Interviewer: The binder covers a patch of strands, with a neighbouring helix and loops, on a nitrate reductase sequence from Cyanophyceae, possibly a single domain.

The target is: MSFSLGKQFQKASSEKTKQIKQWIYQALEIDDEISISLSQLQCTEPGCPPIETVINVMTNPVQQYKIHKSIAEIEYTDISLLKQNK

The starting minibinder, 70 residues long, is: SMSKEQLEDLLPLAEFLRRNKDNQPPESVREVIRTALRILERNEAYIPPDLRGLFDYVYRIFERVLREVN

The two are predicted to dock like this:
């Protein structure tokens, strides 16, 4: 049953990504037709956390946001603050 | 490490830019691609062997679009 456990862990990670995207649609008031990409990037700048999440909202032009947390650590508050930083 | 889901999440971005590069400032396209390539490059050592084909495919699209914008 090891493949079942592996799929269960993959599904849980996928659910966090979906949840974050739902928060982005809601907080940034983005049309549900627009695609969103989430990716983790190691931050190399001094004083920067070692992991950073990059959000690309696929509009013309693409709207890019960065959060200094791993995908697993992101909460709704982190997303809501992106709107305020305009 | 980079999972299949994360690679598949970058593919739509690569395809979107390929289709829409002329609908936005070239520097915006370049910046988005440079960030995406950095993500791929930083994770290359951690790509499972069975995902290497997908990794190379996505990387090649971003690189091609970058060349076309320049």
């Amino acid at each position: 049953m090891s493949f079942s456990l592996g799929k269960q862990f993959q599904k849980a990670s996928s659910e966090k990504t979906k949840q974050i995207k739902q928060w982005i649609y809601q907080a940034l008031e983005i049309d549900d037709e627009i695609s969103i990409s989430l990716s983790q990037l190691q931050c190399t700048e001094p004083g920067c956390p070692p992991i950073e999440t990059v959000i690309n909202v696929m509009t013309n032009p693409v709207q890019q946001y960065k959060i200094h947390k791993s995908i697993a650590e992101i909460e709704y508050t982190d997303i809501s603050l992106l709107k305020q930083n305009k | 490490s980079m999972s299949k889901e994360q690679l598949e999440d970058l593919l739509p971005l690569a395809e979107f830019l390929r289709r829409n590069k002329d609908n936005q400032p070239p520097e915006s396209v370049r910046e988005v691609i440079r960030t995406a390539l950095r993500i791929l490059e930083r994770n290359e050592a951690y790509i499972p062997p069975d995902l290497r084909g997908l990794f190379d495919y996505v990387y090649r699209i971003f690189e091609r679009v970058l060349r076309e914008v320049n």

How do they meet?

Designer: Through the binder's first two helices and the loop between them. They cover hydrophobic target residues such as Leu41, Val54, Met58 and Val62, with polar contacts around the edges. All structures and binding effects here are computed and would need experiments to confirm them.

Interviewer: In the binder, Gln6 grazes target Gln40 and Ile71, Glu15 has no steady partner, and loop residue Asn23 rests on target Asn60. Does Q6E+E15K+N23K affect binding at all?

Designer: Yes, it strengthens predicted binding, and this variant becomes the current lead. Glu6 still grazes target Gln40, Lys15 stays free and Lys23 rests on target Asn60. The contacts neither explain the gain nor single out a swap.

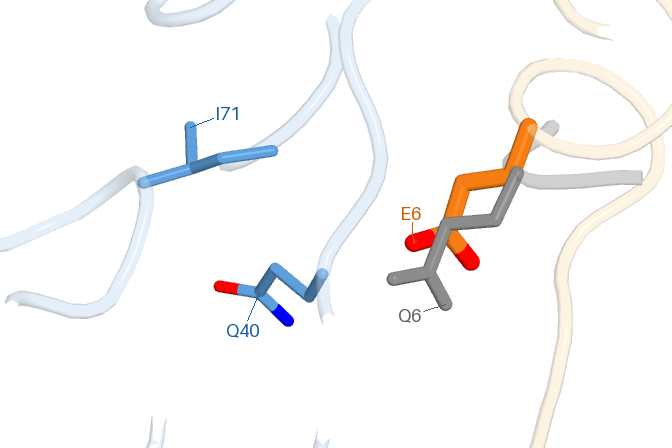
Q6E is shown with the old side chain gray, the new one orange, and target Gln40 and Ile71 blue. Dashes in these pictures mark polar contacts in a single prediction; the description keeps to bonds found in a majority of the models.

Interviewer: Binder Glu5 and Glu6 brush target Ser14 and Gln40 respectively, while Asp50 in helix 3 makes no steady contact. Which binds more strongly, E5L+E6H+D50S or the current lead?

Designer: The lead, by a wide predicted margin. The variant cannot be placed reliably on the target. Losing three acidic side chains may matter, but their effects can't be separated.

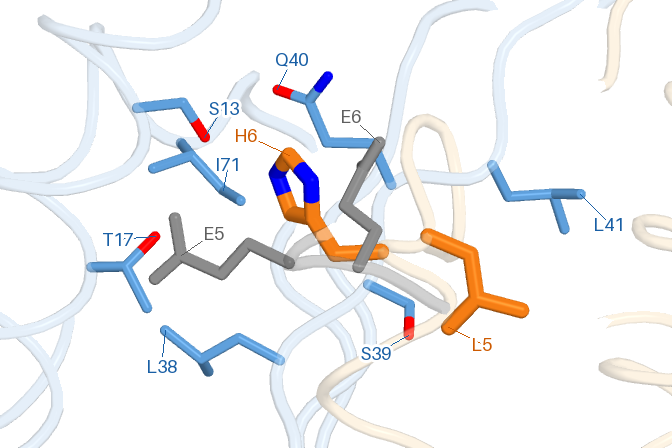
E5L+E6H is overlaid on the earlier pose, near target Thr17, Ser39 and Gln40.

Interviewer: Binder Ser3 lies against target Gln10, while Glu5 and Leu17 just reach target Ser14 and Val62. Does S3N+E5Y+L17T strengthen binding?

Designer: No, modelled binding gets much weaker, and no dependable pose emerges. Threonine suits helices less than leucine does, so helix 1 may be destabilized.

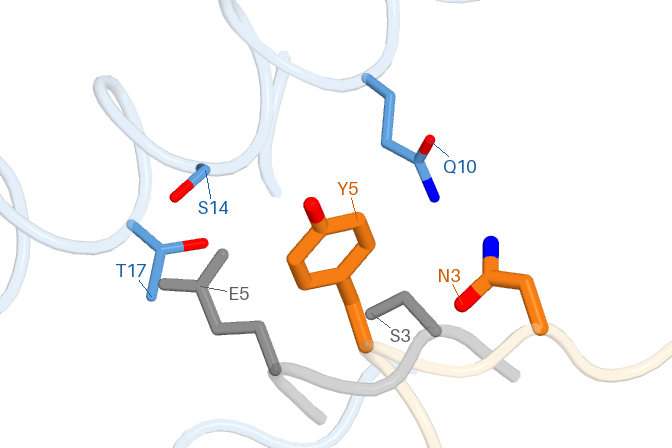
S3N+E5Y appears beside target Gln10, Ser14 and Thr17.

Interviewer: Binder Leu10 skims target Ser37 and Ser39, Arg42 skims target Leu41 and Gln42, and Tyr46 hydrogen-bonds to target Thr44. Is L10Q+R42L+Y46T favourable or unfavourable?

Designer: Strongly unfavourable in the prediction, with the binder's placement uncertain. Shorter side chains at 42 and 46 might cost helix 2 its reach to the target.

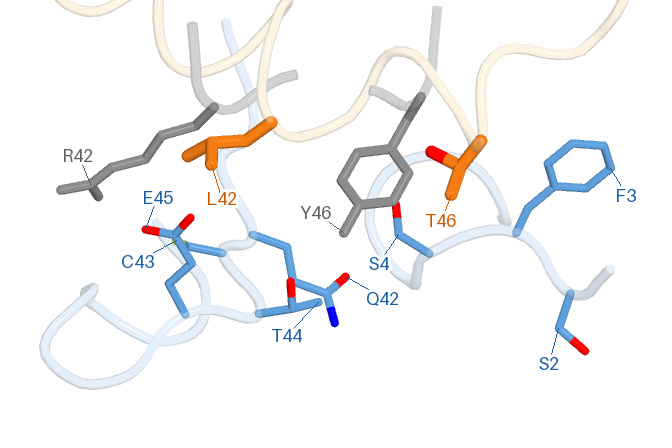
R42L+Y46T is drawn with target Gln42, Cys43 and Thr44.

Interviewer: Take E5T alone, where the binder's glutamate lightly touches target Ser14. Is that a gain or a loss?

Designer: Seemingly a wash for predicted binding, so it isn't kept. Thr5 nestles against target Ser14 and Thr17, and binder Arg42 gains a hydrogen bond to the backbone of target Gln42. Extra contacts need not improve a design.

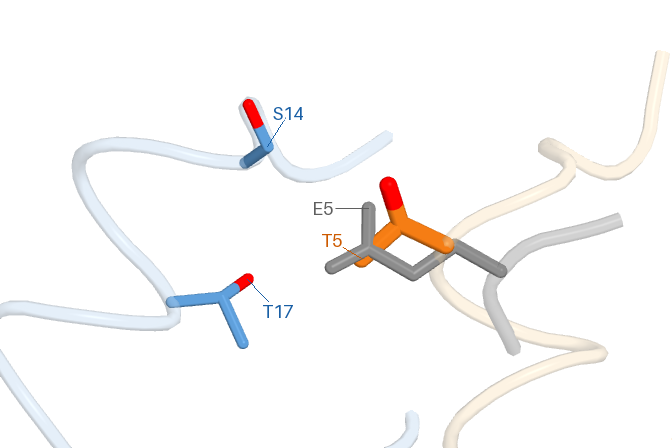
E5T is shown beside target Ser14 and Thr17.

Interviewer: Binder Leu13 sits on target Asn56 and Met58, Asn20 meets target Asn60, and Arg42 skims target Leu41 and Gln42. L13F+N20M+R42L: good idea or bad?

Designer: Bad; computed binding drops sharply. Phe13 additionally reaches target Val62 and Leu42 leans on target Leu41, but Met20 hardly meets target Asn60. Binder Asp9 loses its contact with target Ser37 and its bond to the target Leu38 backbone, and Phe16 leaves target Thr59. Perhaps the bulkier ring displaces helix 1, though no variant isolates it.

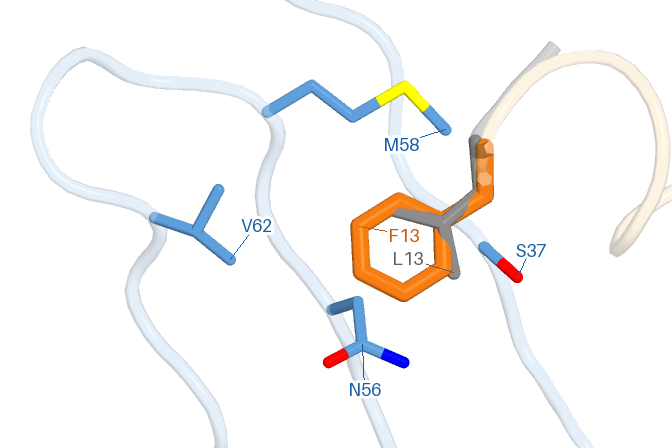
L13F appears among target Ser37, Asn56, Met58 and Val62.

Interviewer: Binder Lys4 has no steady partner, Leu13 covers target Asn56 and Met58, and Phe16 covers target Met58, Thr59 and Val62. Does K4L+L13Y+F16Y change binding?

Designer: Yes, it is predicted to weaken it greatly, leaving no trustworthy pose. Two tyrosines may bring too much bulk and polarity to the patch around target Met58.

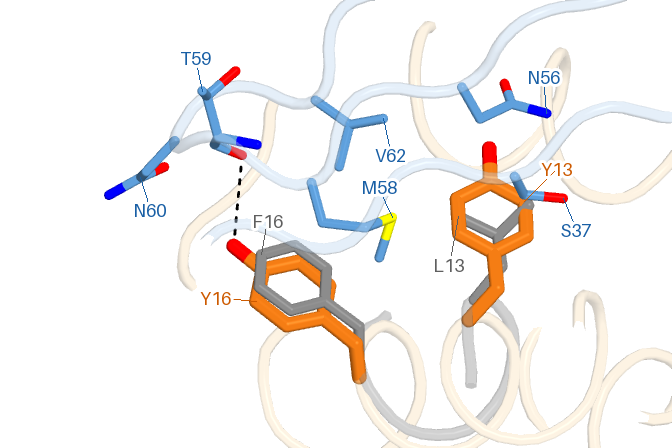
L13Y+F16Y is drawn with target Asn56, Met58, Thr59 and Val62.

Interviewer: Binder Thr35 in helix 2 rests on target Val54, while Lys4 and Asp50 lack steady contacts. How does K4R+T35E+D50H rank against the current lead?

Designer: The lead is expected to bind far more strongly. The variant finds no convincing position. One plausible cost is burying glutamate's charge against a hydrophobic valine.

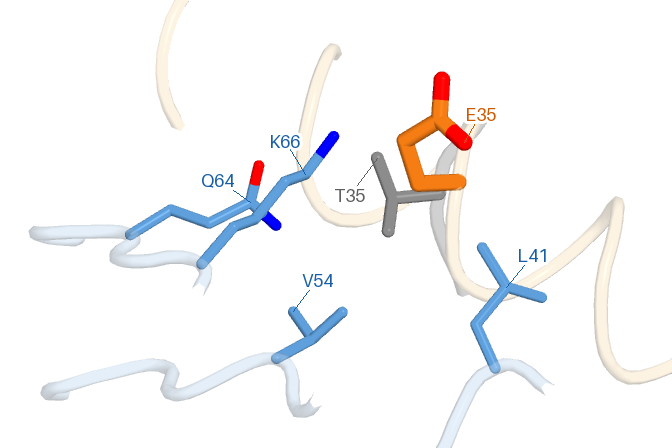
T35E is overlaid on the earlier pose, near target Leu41, Val54, Gln64 and Lys66.

Interviewer: Binder Pro12, within helix 1, presses on target Met58. Does P12I strengthen binding?

Designer: Yes, predicted binding strengthens, and this becomes the current lead. Ile12 touches the same methionine. Proline lacks the backbone hydrogen that a helix uses for bonding, so replacing it probably steadies the helix while preserving the contact.

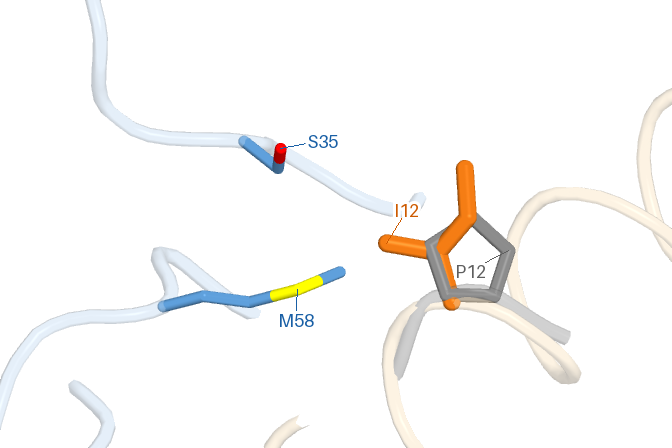
P12I is shown beside target Ser35 and Met58.

Interviewer: Binder Gln24 hydrogen-bonds to target Asn60 and the Val62 backbone, and touches target Pro61, which Ser28 grazes. Binder Arg38 lies on target Leu41, near the like charge of target Lys66. Is Q24M+S28R+R38E favourable or unfavourable?

Designer: Neither; it looks neutral in the prediction and isn't kept. Met24 lies along the same target loop without those hydrogen bonds, Arg28 brushes it, and Glu38 stays on target Leu41. Relief of charge repulsion may offset the lost bonds.

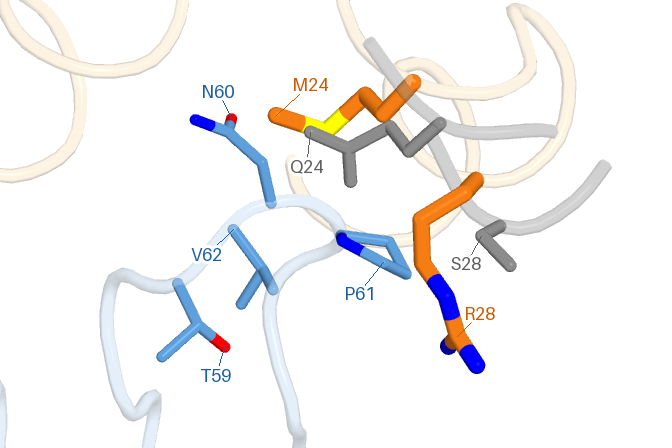
Q24M+S28R appears with target Asn60, Pro61 and Val62.

Interviewer: Binder Glu6 now touches target Ser39 and bonds to the target Gln40 backbone. Ile39 covers target Ser39, Leu41 and Val54, and Arg42 also meets that leucine. Is E6K+I39T+R42V a gain or a loss?

Designer: A predicted loss. Lys6 moves to target Ile71 without the backbone bond, Thr39 only skims the strand, and Val42 remains on target Leu41. Both the missing bond and the thinner hydrophobic packing could contribute.

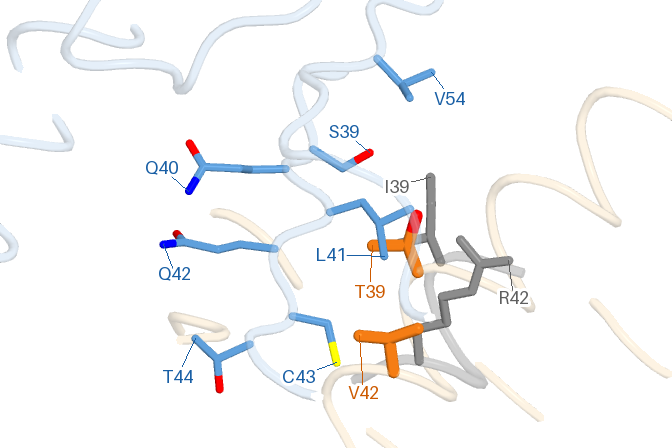
I39T+R42V is drawn with target Ser39, Leu41, Gln42 and Val54.

Interviewer: Binder Asp9 forms a salt bridge with target Lys21 and bonds to the target Leu38 backbone. Thr35 touches target Val54 and bonds to target Gln64, and Ile39 covers the strands nearby. D9K+T35S+I39F: good idea or bad?

Designer: Bad; expected binding falls steeply, with no reliable pose. Lys9 would face another lysine, plausibly turning attraction into repulsion, though the other swaps may hurt too.

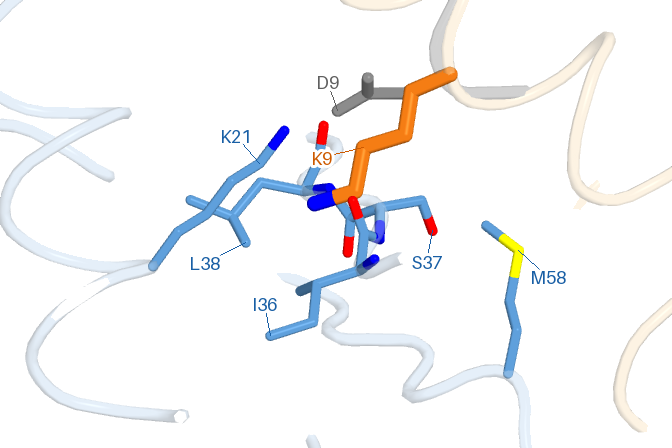
D9K is overlaid on the earlier pose, near target Lys21, Ser37 and Leu38.

Interviewer: Pro25, in the binder's loop, only grazes target Pro61. Does P25I do anything to binding?

Designer: Yes, it greatly weakens modelled binding. Ile25 has no steady contact, and the binder shifts. Asp9 and Ile12 gain contacts around target Ser37, but Glu6, Leu13 and Asn20 lose theirs with target Gln40, Asn56 and Asn60 respectively. This proline's rigidity probably shapes the loop that positions the helices.

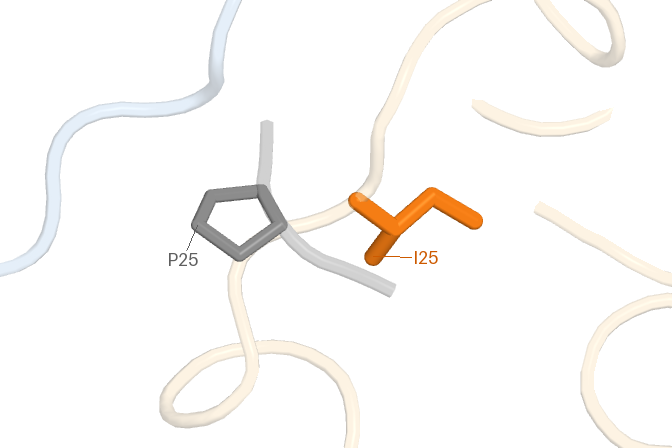
P25I is shown with the earlier binder laid onto the new pose and no target residue close enough to draw.

Interviewer: Binder Asp9 pairs with target Lys21, Leu13 sits on target Asn56 and Met58, and Leu17 brushes target Val62. Which binds more strongly, D9F+L13F+L17A or the current lead?

Designer: The lead, by far, according to the prediction. The variant has no settled placement. Phenylalanine cannot form the salt bridge, and both variants replacing Asp9 fare badly, which suggests its importance without isolating it.

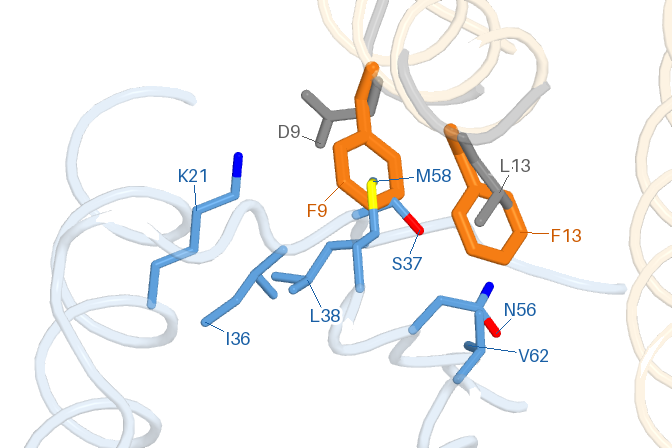
D9F+L13F is overlaid on the earlier pose, near target Lys21, Leu38, Asn56 and Met58.

Interviewer: Binder Leu17 brushes target Val62, Glu31 grazes target Gln64 and Lys66, and Arg38 lies on target Leu41 near that lysine. Does L17K+E31D+R38K strengthen binding?

Designer: No, computed binding gets far weaker, and the pose is unresolved. Two swaps preserve charge, whereas Lys17 puts a charge in place of a leucine that may support the binder's own fold. That explanation is tentative.

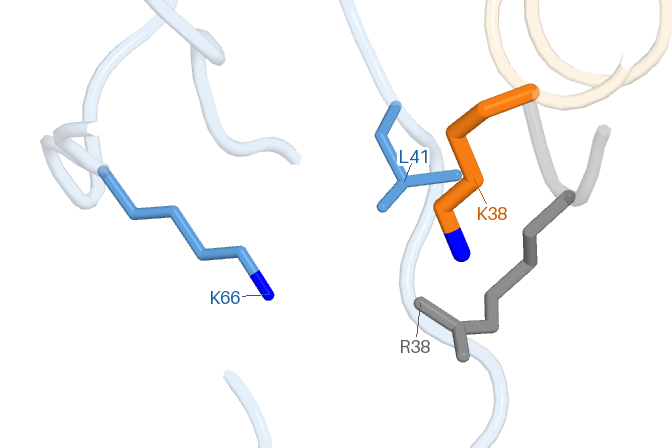
R38K is overlaid on the earlier pose, beside target Leu41 and Lys66.

Interviewer: Binder Ile12 rests on target Met58, Ser28 grazes target Pro61, and Arg38 still sits on target Leu41 near target Lys66. Is I12T+S28T+R38L favourable or unfavourable?

Designer: Favourable in the prediction, making it the current lead. Thr12 keeps target Met58, Thr28 brushes target Pro61 and Val62, and Glu5 gains a hydrogen bond to target Ser14. Leu38 keeps target Leu41 without the charge repulsion. That may help, although the three swaps share the credit.

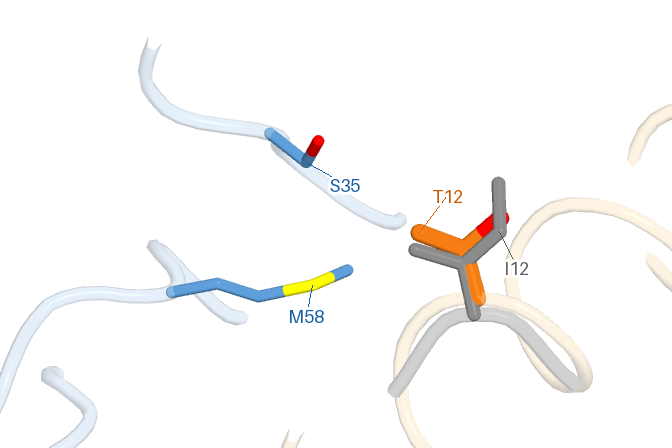
I12T appears beside target Ser35 and Met58.

Interviewer: Binder Glu6 bonds to the target Gln40 backbone, Phe16 spans target Met58, Thr59 and Val62, and Thr35 meets target Val54 and Gln64. Is E6Q+F16L+T35L a gain or a loss?

Designer: A large predicted loss, without a credible pose. The starting design docks with Gln6, so the lost aromatic ring or the extra bulk at 35 seems the likelier cause.

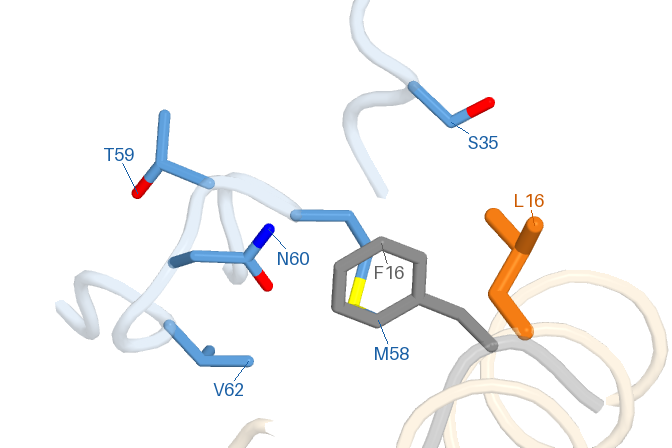
F16L is drawn with target Met58, Thr59, Asn60 and Val62.

Interviewer: Which design comes out best overall?

Designer: The one carrying Q6E+P12T+E15K+N23K+S28T+R38L, which is predicted to bind far better than the start and has a confidently modelled interface.

Its sequence is: SMSKEELEDLLTLAKFLRRNKDKQPPETVREVIRTALLILERNEAYIPPDLRGLFDYVYRIFERVLREVN

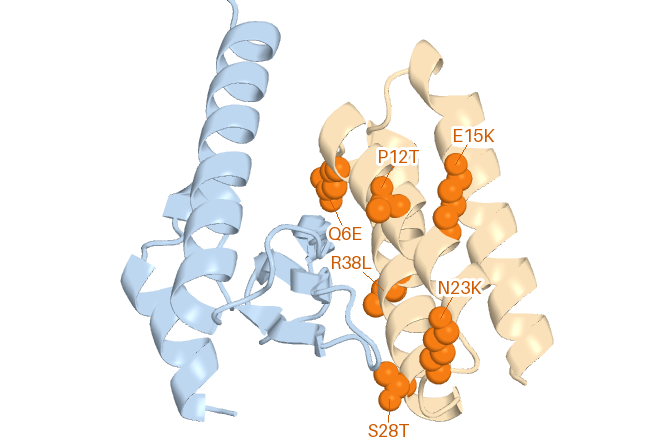
The whole final complex shows the target in pale blue, the binder in pale orange, and side chains changed from the start as orange spheres.

Interviewer: What does this target want from a binder?

Designer: The predictions favour a closely fitted hydrophobic centre. Binder Leu13 and Phe16 cover target Met58, Val32 meets target Val62, and Thr35, Leu38 and Ile39 cover the area around target Leu41 and Val54.

Around it, they favour polar anchors: acidic Asp9 facing target Lys21, Glu5 bonding to target Ser14, and the amides of Asn20 and Gln24 at target Asn60. Binder Glu6, Asp9, Arg42 and Asn43 bond to the target's strand backbone. For shape, they prefer isoleucine or threonine to proline at helical position 12, but proline at loop position 25.

They argue against aromatics at 13, replacing Asp9, Phe16, Leu17, Thr35 or Ile39, and making Arg42 hydrophobic. Those warnings rest on combined swaps, so they are less certain than the two proline results.